The target is the polyketide cyclase / dehydrase and lipid transport protein from Actinomycetes.

Target sequence: MDWAAPTQAERETALPGDDLVAADVVMDRAFDLDAAPDEVWPWLVQLGKRRAGWYLPARVERFVPPSRRALRRIEPRLLEHHVGDVIPDWGGTDATFTLAAIERPSLLLYTSRRGRTELTWCLHLAQHGRGTRVHLRLRLGPVRRRRLARYAGGFFDALTISGLAAGLRERVGG

Starting minibinder sequence: DDDDDDIIEAVKKILKFVKSFDNKEDAITVLWVYLKFYLEKKYSKNFFAKLLLDDDDDDDDDEGEKLVIRIFRLILDFIRR

All structures and binding effects described here are predicted by computation, and none is measured.

How does the binder mutation p.Asp26Tyr, in helix 2, compare with the starting design, which is the first reference?

Prediction: It is expected to diminish binding greatly. Binder Asp26 forms a salt bridge with target Arg59 and rests against target Val60. The mutant cannot be placed reliably, so its contacts are unknown, but exchanging a complementary charge for a bulky ring is a plausible cause.

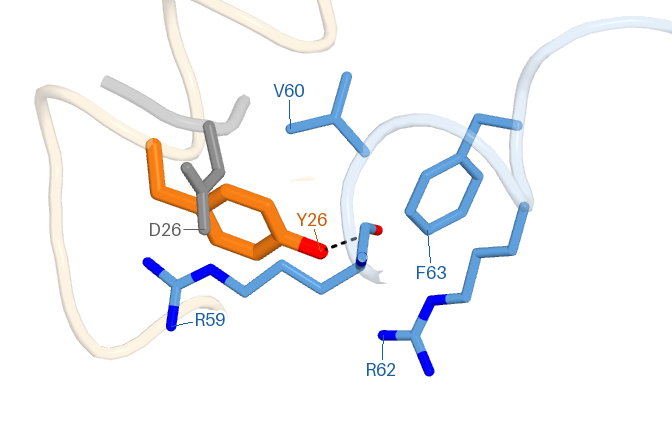
The p.Asp26Tyr site, with the old side chain in gray, the new one in orange, and target Arg59, Val60, Arg62 and Phe63 in blue. Throughout, dashed lines are the polar contacts of just the one model drawn; some don't hold up in repeat predictions, and the text doesn't count them.

What does p.Phe72Gln do in helix 4?

Prediction: The mutant is superior by the score and becomes the reference. Binder Phe72 touches target Ala152, Phe155 and Phe156, whereas glutamine lets go of Phe156, which binder Ile71 picks up. Other contacts shift too, with binder Val33 reaching target Leu56. A slimmer side chain may let its neighbors settle more favorably.

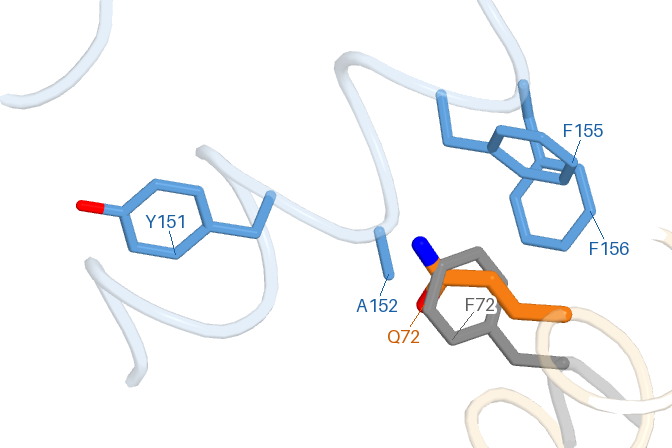
The p.Phe72Gln site beside target Tyr151, Ala152, Phe155 and Phe156.

How does p.Phe48Leu, in helix 3, fare?

Prediction: Computed binding is about the same, and the reference stays. Binder Phe48 has no consistent partner here, while leucine meets target Phe156 and binder Leu52 gains target Ala149. These added contacts bring no evident advantage.

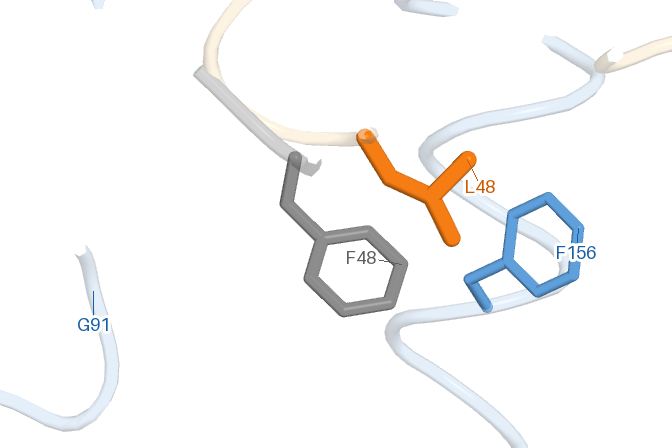
The p.Phe48Leu site with target Gly91 and Phe156.

What follows from p.Leu53Lys + p.Ile75Ala, in helices 3 and 4?

Prediction: The pair is predicted to diminish binding. Binder Leu53 lies against target Arg114 and Thr117, which lysine only grazes. At binder position 75, alanine keeps target Phe155 but loses Leu159. A positive charge near an arginine and reduced hydrophobic bulk could each be costly, but their effects cannot be separated.

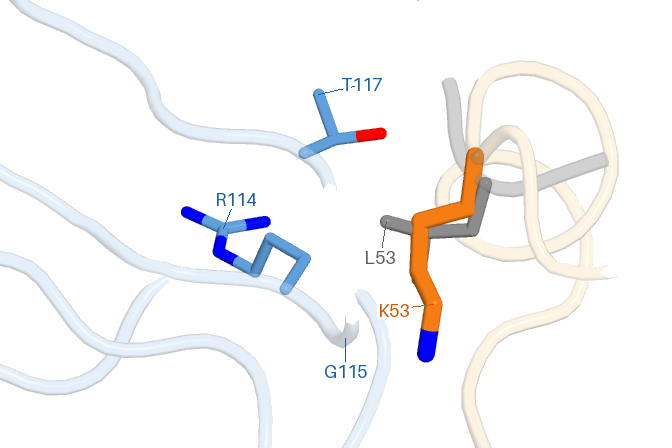
The p.Leu53Lys site with target Arg114, Gly115 and Thr117.

What is the effect of p.Phe17Met + p.Asp26Gln, in helices 1 and 2?

Prediction: By the score, this mutant is far inferior. Binder Phe17 packs against target Phe63, but methionine finds no lasting contact. Binder Gln26 still touches target Arg59 and hydrogen-bonds to its backbone, yet the salt bridge is gone. This echoes p.Asp26Tyr and suggests that the charge matters, although the lost aromatic contact may also contribute.

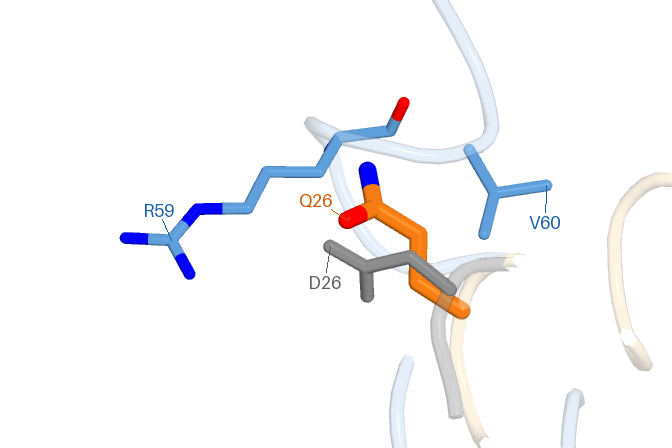
The p.Asp26Gln site with target Arg59 and Val60.

What happens with p.Phe21Asn, in the loop before helix 2?

Prediction: Modelled binding diminishes sharply. Binder Phe21 sits against target Phe63, whereas asparagine merely brushes target Arg62. A small polar amide probably cannot replace the packing between aromatic rings, and contacts gained elsewhere do not compensate.

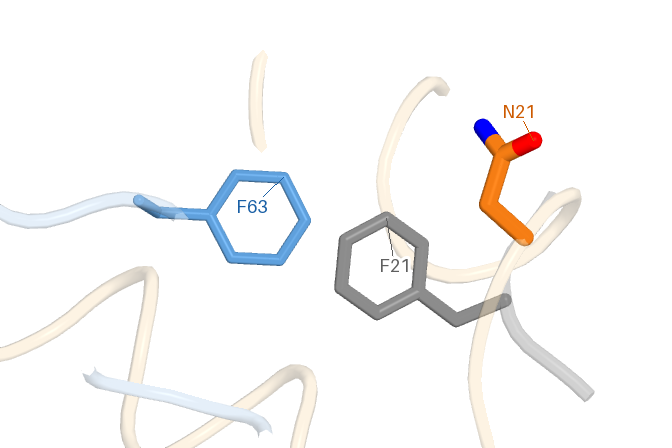
The p.Phe21Asn site with target Phe63.

How does p.Thr29Leu + p.Phe37Leu, both in helix 2, compare with the reference?

Prediction: The pair is predicted to boost binding, and both mutations are carried forward. Binder Thr29 contacts only target Val60, while Leu29 also reaches target Met1, Pro57 and Gly163. Binder position 37 moves from target Val64 and Arg68 to Pro65. Leu29 may fill a nonpolar space that threonine leaves open, but neither mutation is tested alone.

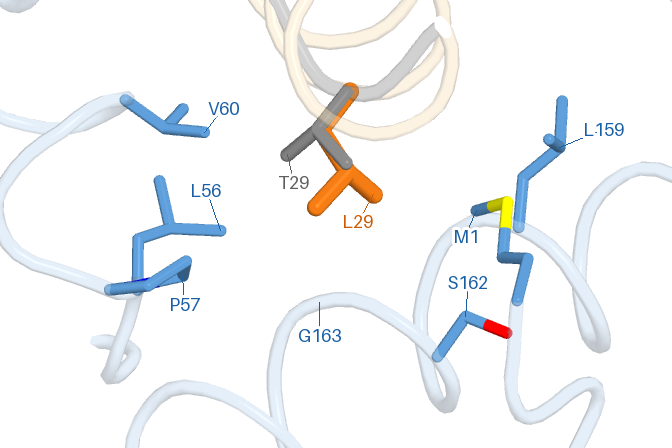
The p.Thr29Leu site among target residues including Met1, Pro57, Val60 and Gly163.

What comes of p.Ile28Phe + p.Ile79Tyr, in helices 2 and 4?

Prediction: The mutant is far inferior by the score. Binder position 28 touches target Met1 with either side chain. Binder Ile79 contacts target Trp3 and Phe155, but tyrosine keeps only Trp3, and binder Val68 loses target Phe156. The rings may fit poorly where branched aliphatic chains sit, though the share of each is unknown.

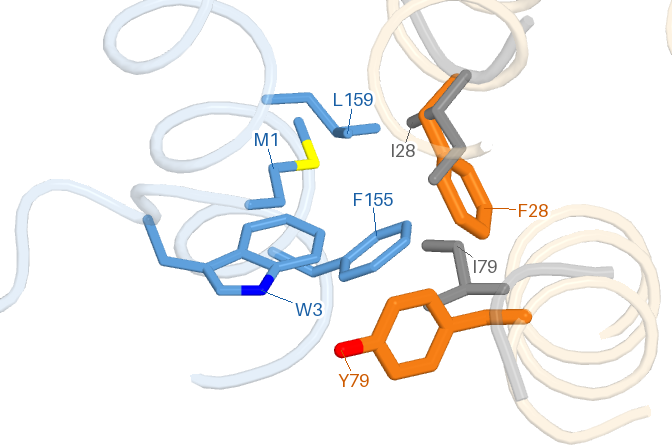
The p.Ile28Phe + p.Ile79Tyr sites with target Met1, Trp3, Phe155 and Leu159.

What does p.Asp59Glu do in the binder's acidic loop?

Prediction: The score is essentially level, so the mutation is not kept. Binder Asp59 only skims target Arg144, and glutamate has no stable partner. Lengthening so marginal a side chain while keeping its charge appears to matter little.

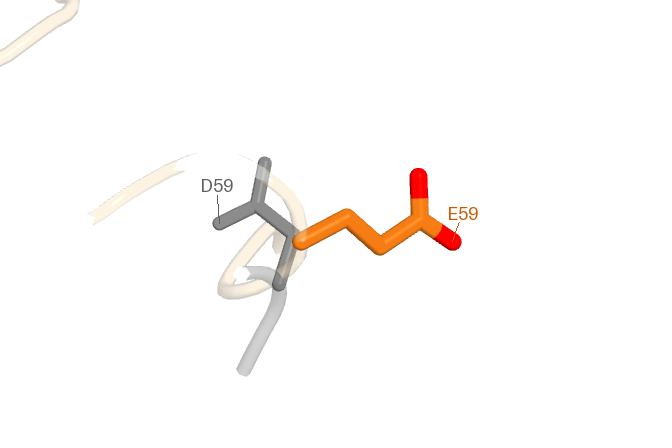
The p.Asp59Glu site, with no target residue near enough to be drawn.

How does p.Asp58Pro, in the same loop, fare?

Prediction: Expected binding hardly changes, and the reference stands. Binder Asp58 forms a salt bridge with target Arg144, which proline scarcely reaches. A salt bridge from a presumably mobile loop, rich in other aspartates, may be worth little.

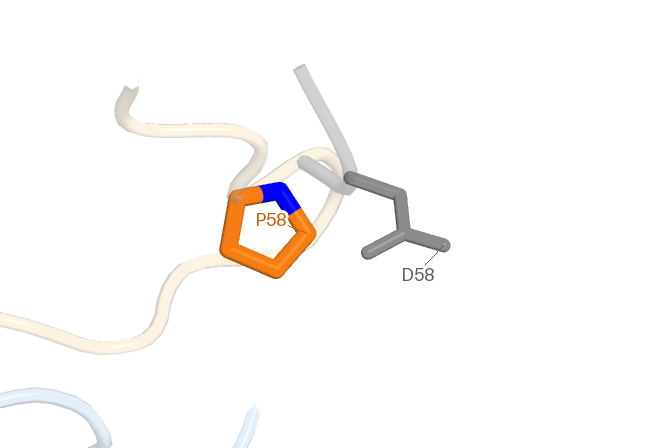
The p.Asp58Pro site, with the old binder overlaid on the new pose and no target residue near enough to be drawn.

What is the effect of p.Lys45Glu, in the loop after helix 2?

Prediction: This charge reversal is predicted to boost binding and gives the new reference. Binder Lys45 pairs with target Asp94, while glutamate pairs with target Lys49 and lies against Gly92. Among other shifts, binder Leu52 moves from target Ala149 to Ala152 and Gly153, and binder Gln72 gains target Phe156. Either charge finds a partner, so the benefit may lie in the geometry of the new pairing.

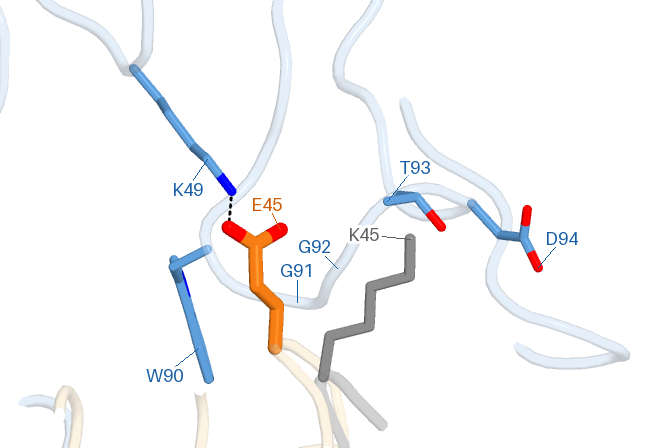
The p.Lys45Glu site with target Lys49 and the stretch from Trp90 to Asp94.

What happens with the loop mutation p.Phe21Tyr?

Prediction: It is inferior by the score. The ring still meets target Phe63, but binder Tyr34 loses its hydrogen bond to that residue's backbone, binder Leu37 leaves target Pro65, and binder Glu45 loses its salt bridge to target Lys49. The added hydroxyl may shift the binder, at a cost that new contacts elsewhere do not repay. Together with p.Phe21Asn, this suggests a preference for a wholly nonpolar ring.

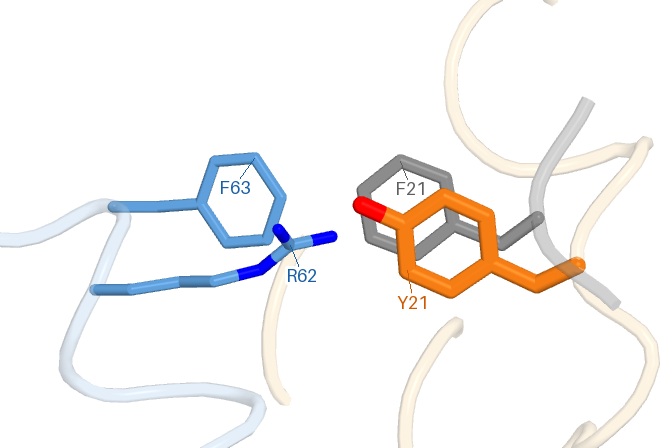
The p.Phe21Tyr site with target Arg62 and Phe63.

What follows from p.Trp32Phe + p.Leu52Ala, in helices 2 and 3?

Prediction: Binding is expected to diminish. Like Trp32, binder Phe32 contacts target Phe156 and Leu159, but without the indole NH it cannot hydrogen-bond to target Thr160. Binder Ala52 gives up leucine's packing on target Ala152 and Gly153, and the bridge from binder Glu45 to target Lys49 disappears. Either mutation, or both, could be responsible.

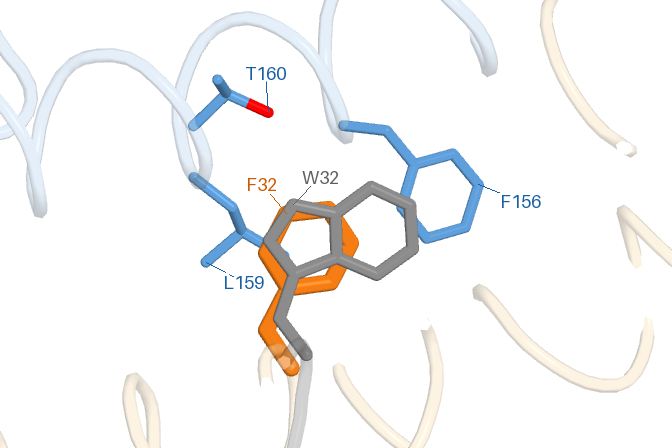
The p.Trp32Phe site with target Phe156, Leu159 and Thr160.

How does p.Ile28Phe + p.Leu52Ile, in helices 2 and 3, compare with the reference?

Prediction: The score marks it as inferior. Binder Phe28 keeps target Met1 without finding another partner, and binder Ile52 retains target Gly153 while trading Ala152 for Ala149. These modest contact changes do not explain the result.

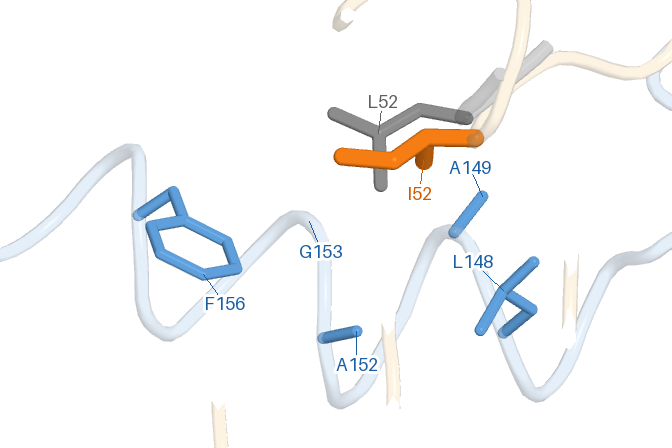
The p.Leu52Ile site with target Leu148, Ala149, Ala152, Gly153 and Phe156.

What does p.Phe48Tyr do in helix 3?

Prediction: It is predicted to diminish binding. In the current reference, binder Phe48 touches target Phe156, as does tyrosine in the mutant. However, binder Glu45 loses its bridge to target Lys49, and binder Leu52 and Gln72 lose target Ala152 and Phe156, respectively. Since leucine is tolerated in an earlier reference, the hydroxyl's polarity or added length may be the difficulty.

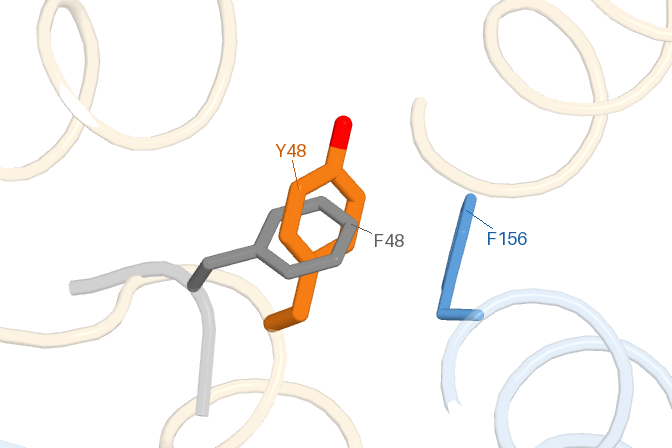
The p.Phe48Tyr site with target Phe156.

What is the effect of p.Tyr34Asn, in helix 2?

Prediction: The mutant is comparable by the score and is not adopted. Binder Tyr34 both packs against target Phe63 and hydrogen-bonds to its backbone. Asparagine preserves only the hydrogen bond, while binder Val33 gains target Leu56 and Val64. The ring therefore seems dispensable here.

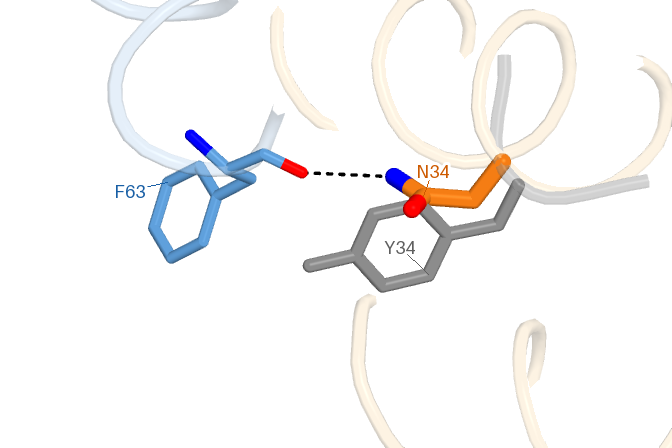
The p.Tyr34Asn site with target Phe63.

The best design overall carries p.Thr29Leu + p.Phe37Leu + p.Lys45Glu + p.Phe72Gln. It is far superior to the start by the score, and its interface is predicted with confidence.

Final sequence: DDDDDDIIEAVKKILKFVKSFDNKEDAILVLWVYLKLYLEKKYSENFFAKLLLDDDDDDDDDEGEKLVIRIQRLILDFIRR

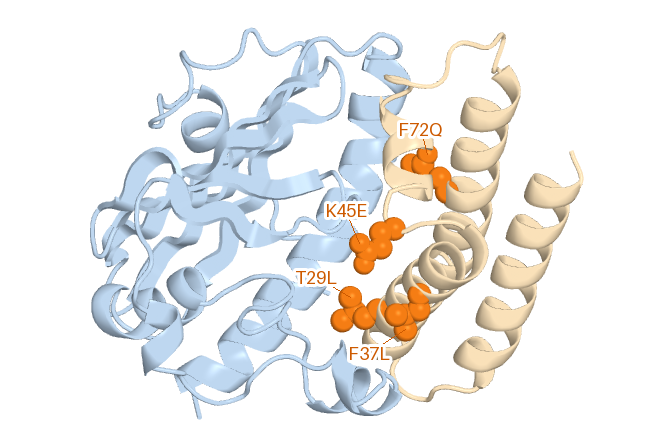
The whole final complex, with the target in pale blue, the binder in pale orange and the side chains that differ from the start as orange spheres.

The predictions favor a binder that surrounds target Phe63 and Val60 with nonpolar side chains: phenylalanine at binder position 21 above all, accompanied by Phe17, Val30 and Leu29, whose benefit is seen only together with Leu37. Binder position 34 accepts tyrosine or asparagine, both hydrogen-bonding to the target backbone. The hydrophobic patch around target Phe155, Phe156 and Leu159 is covered by binder Trp32, Phe48, Ile71, Ile75, Leu76 and Ile79, with Leu52 alongside and Trp32 also hydrogen-bonding to target Thr160. Even on this patch, glutamine is favored over phenylalanine at binder position 72.

Acidic side chains are favored at binder positions 26 and 45, facing target Arg59 and Lys49, while binder loop positions 58 and 59 are indifferent to the changes tried. The predictions argue against removing the binder's charge at 26, putting asparagine or tyrosine at 21, and putting tyrosine at 48. On the weaker evidence of paired mutations, they also discourage aromatic rings at 28 and 79, smaller side chains at 32, 52 and 75, methionine at 17, isoleucine at 52 and lysine at 53.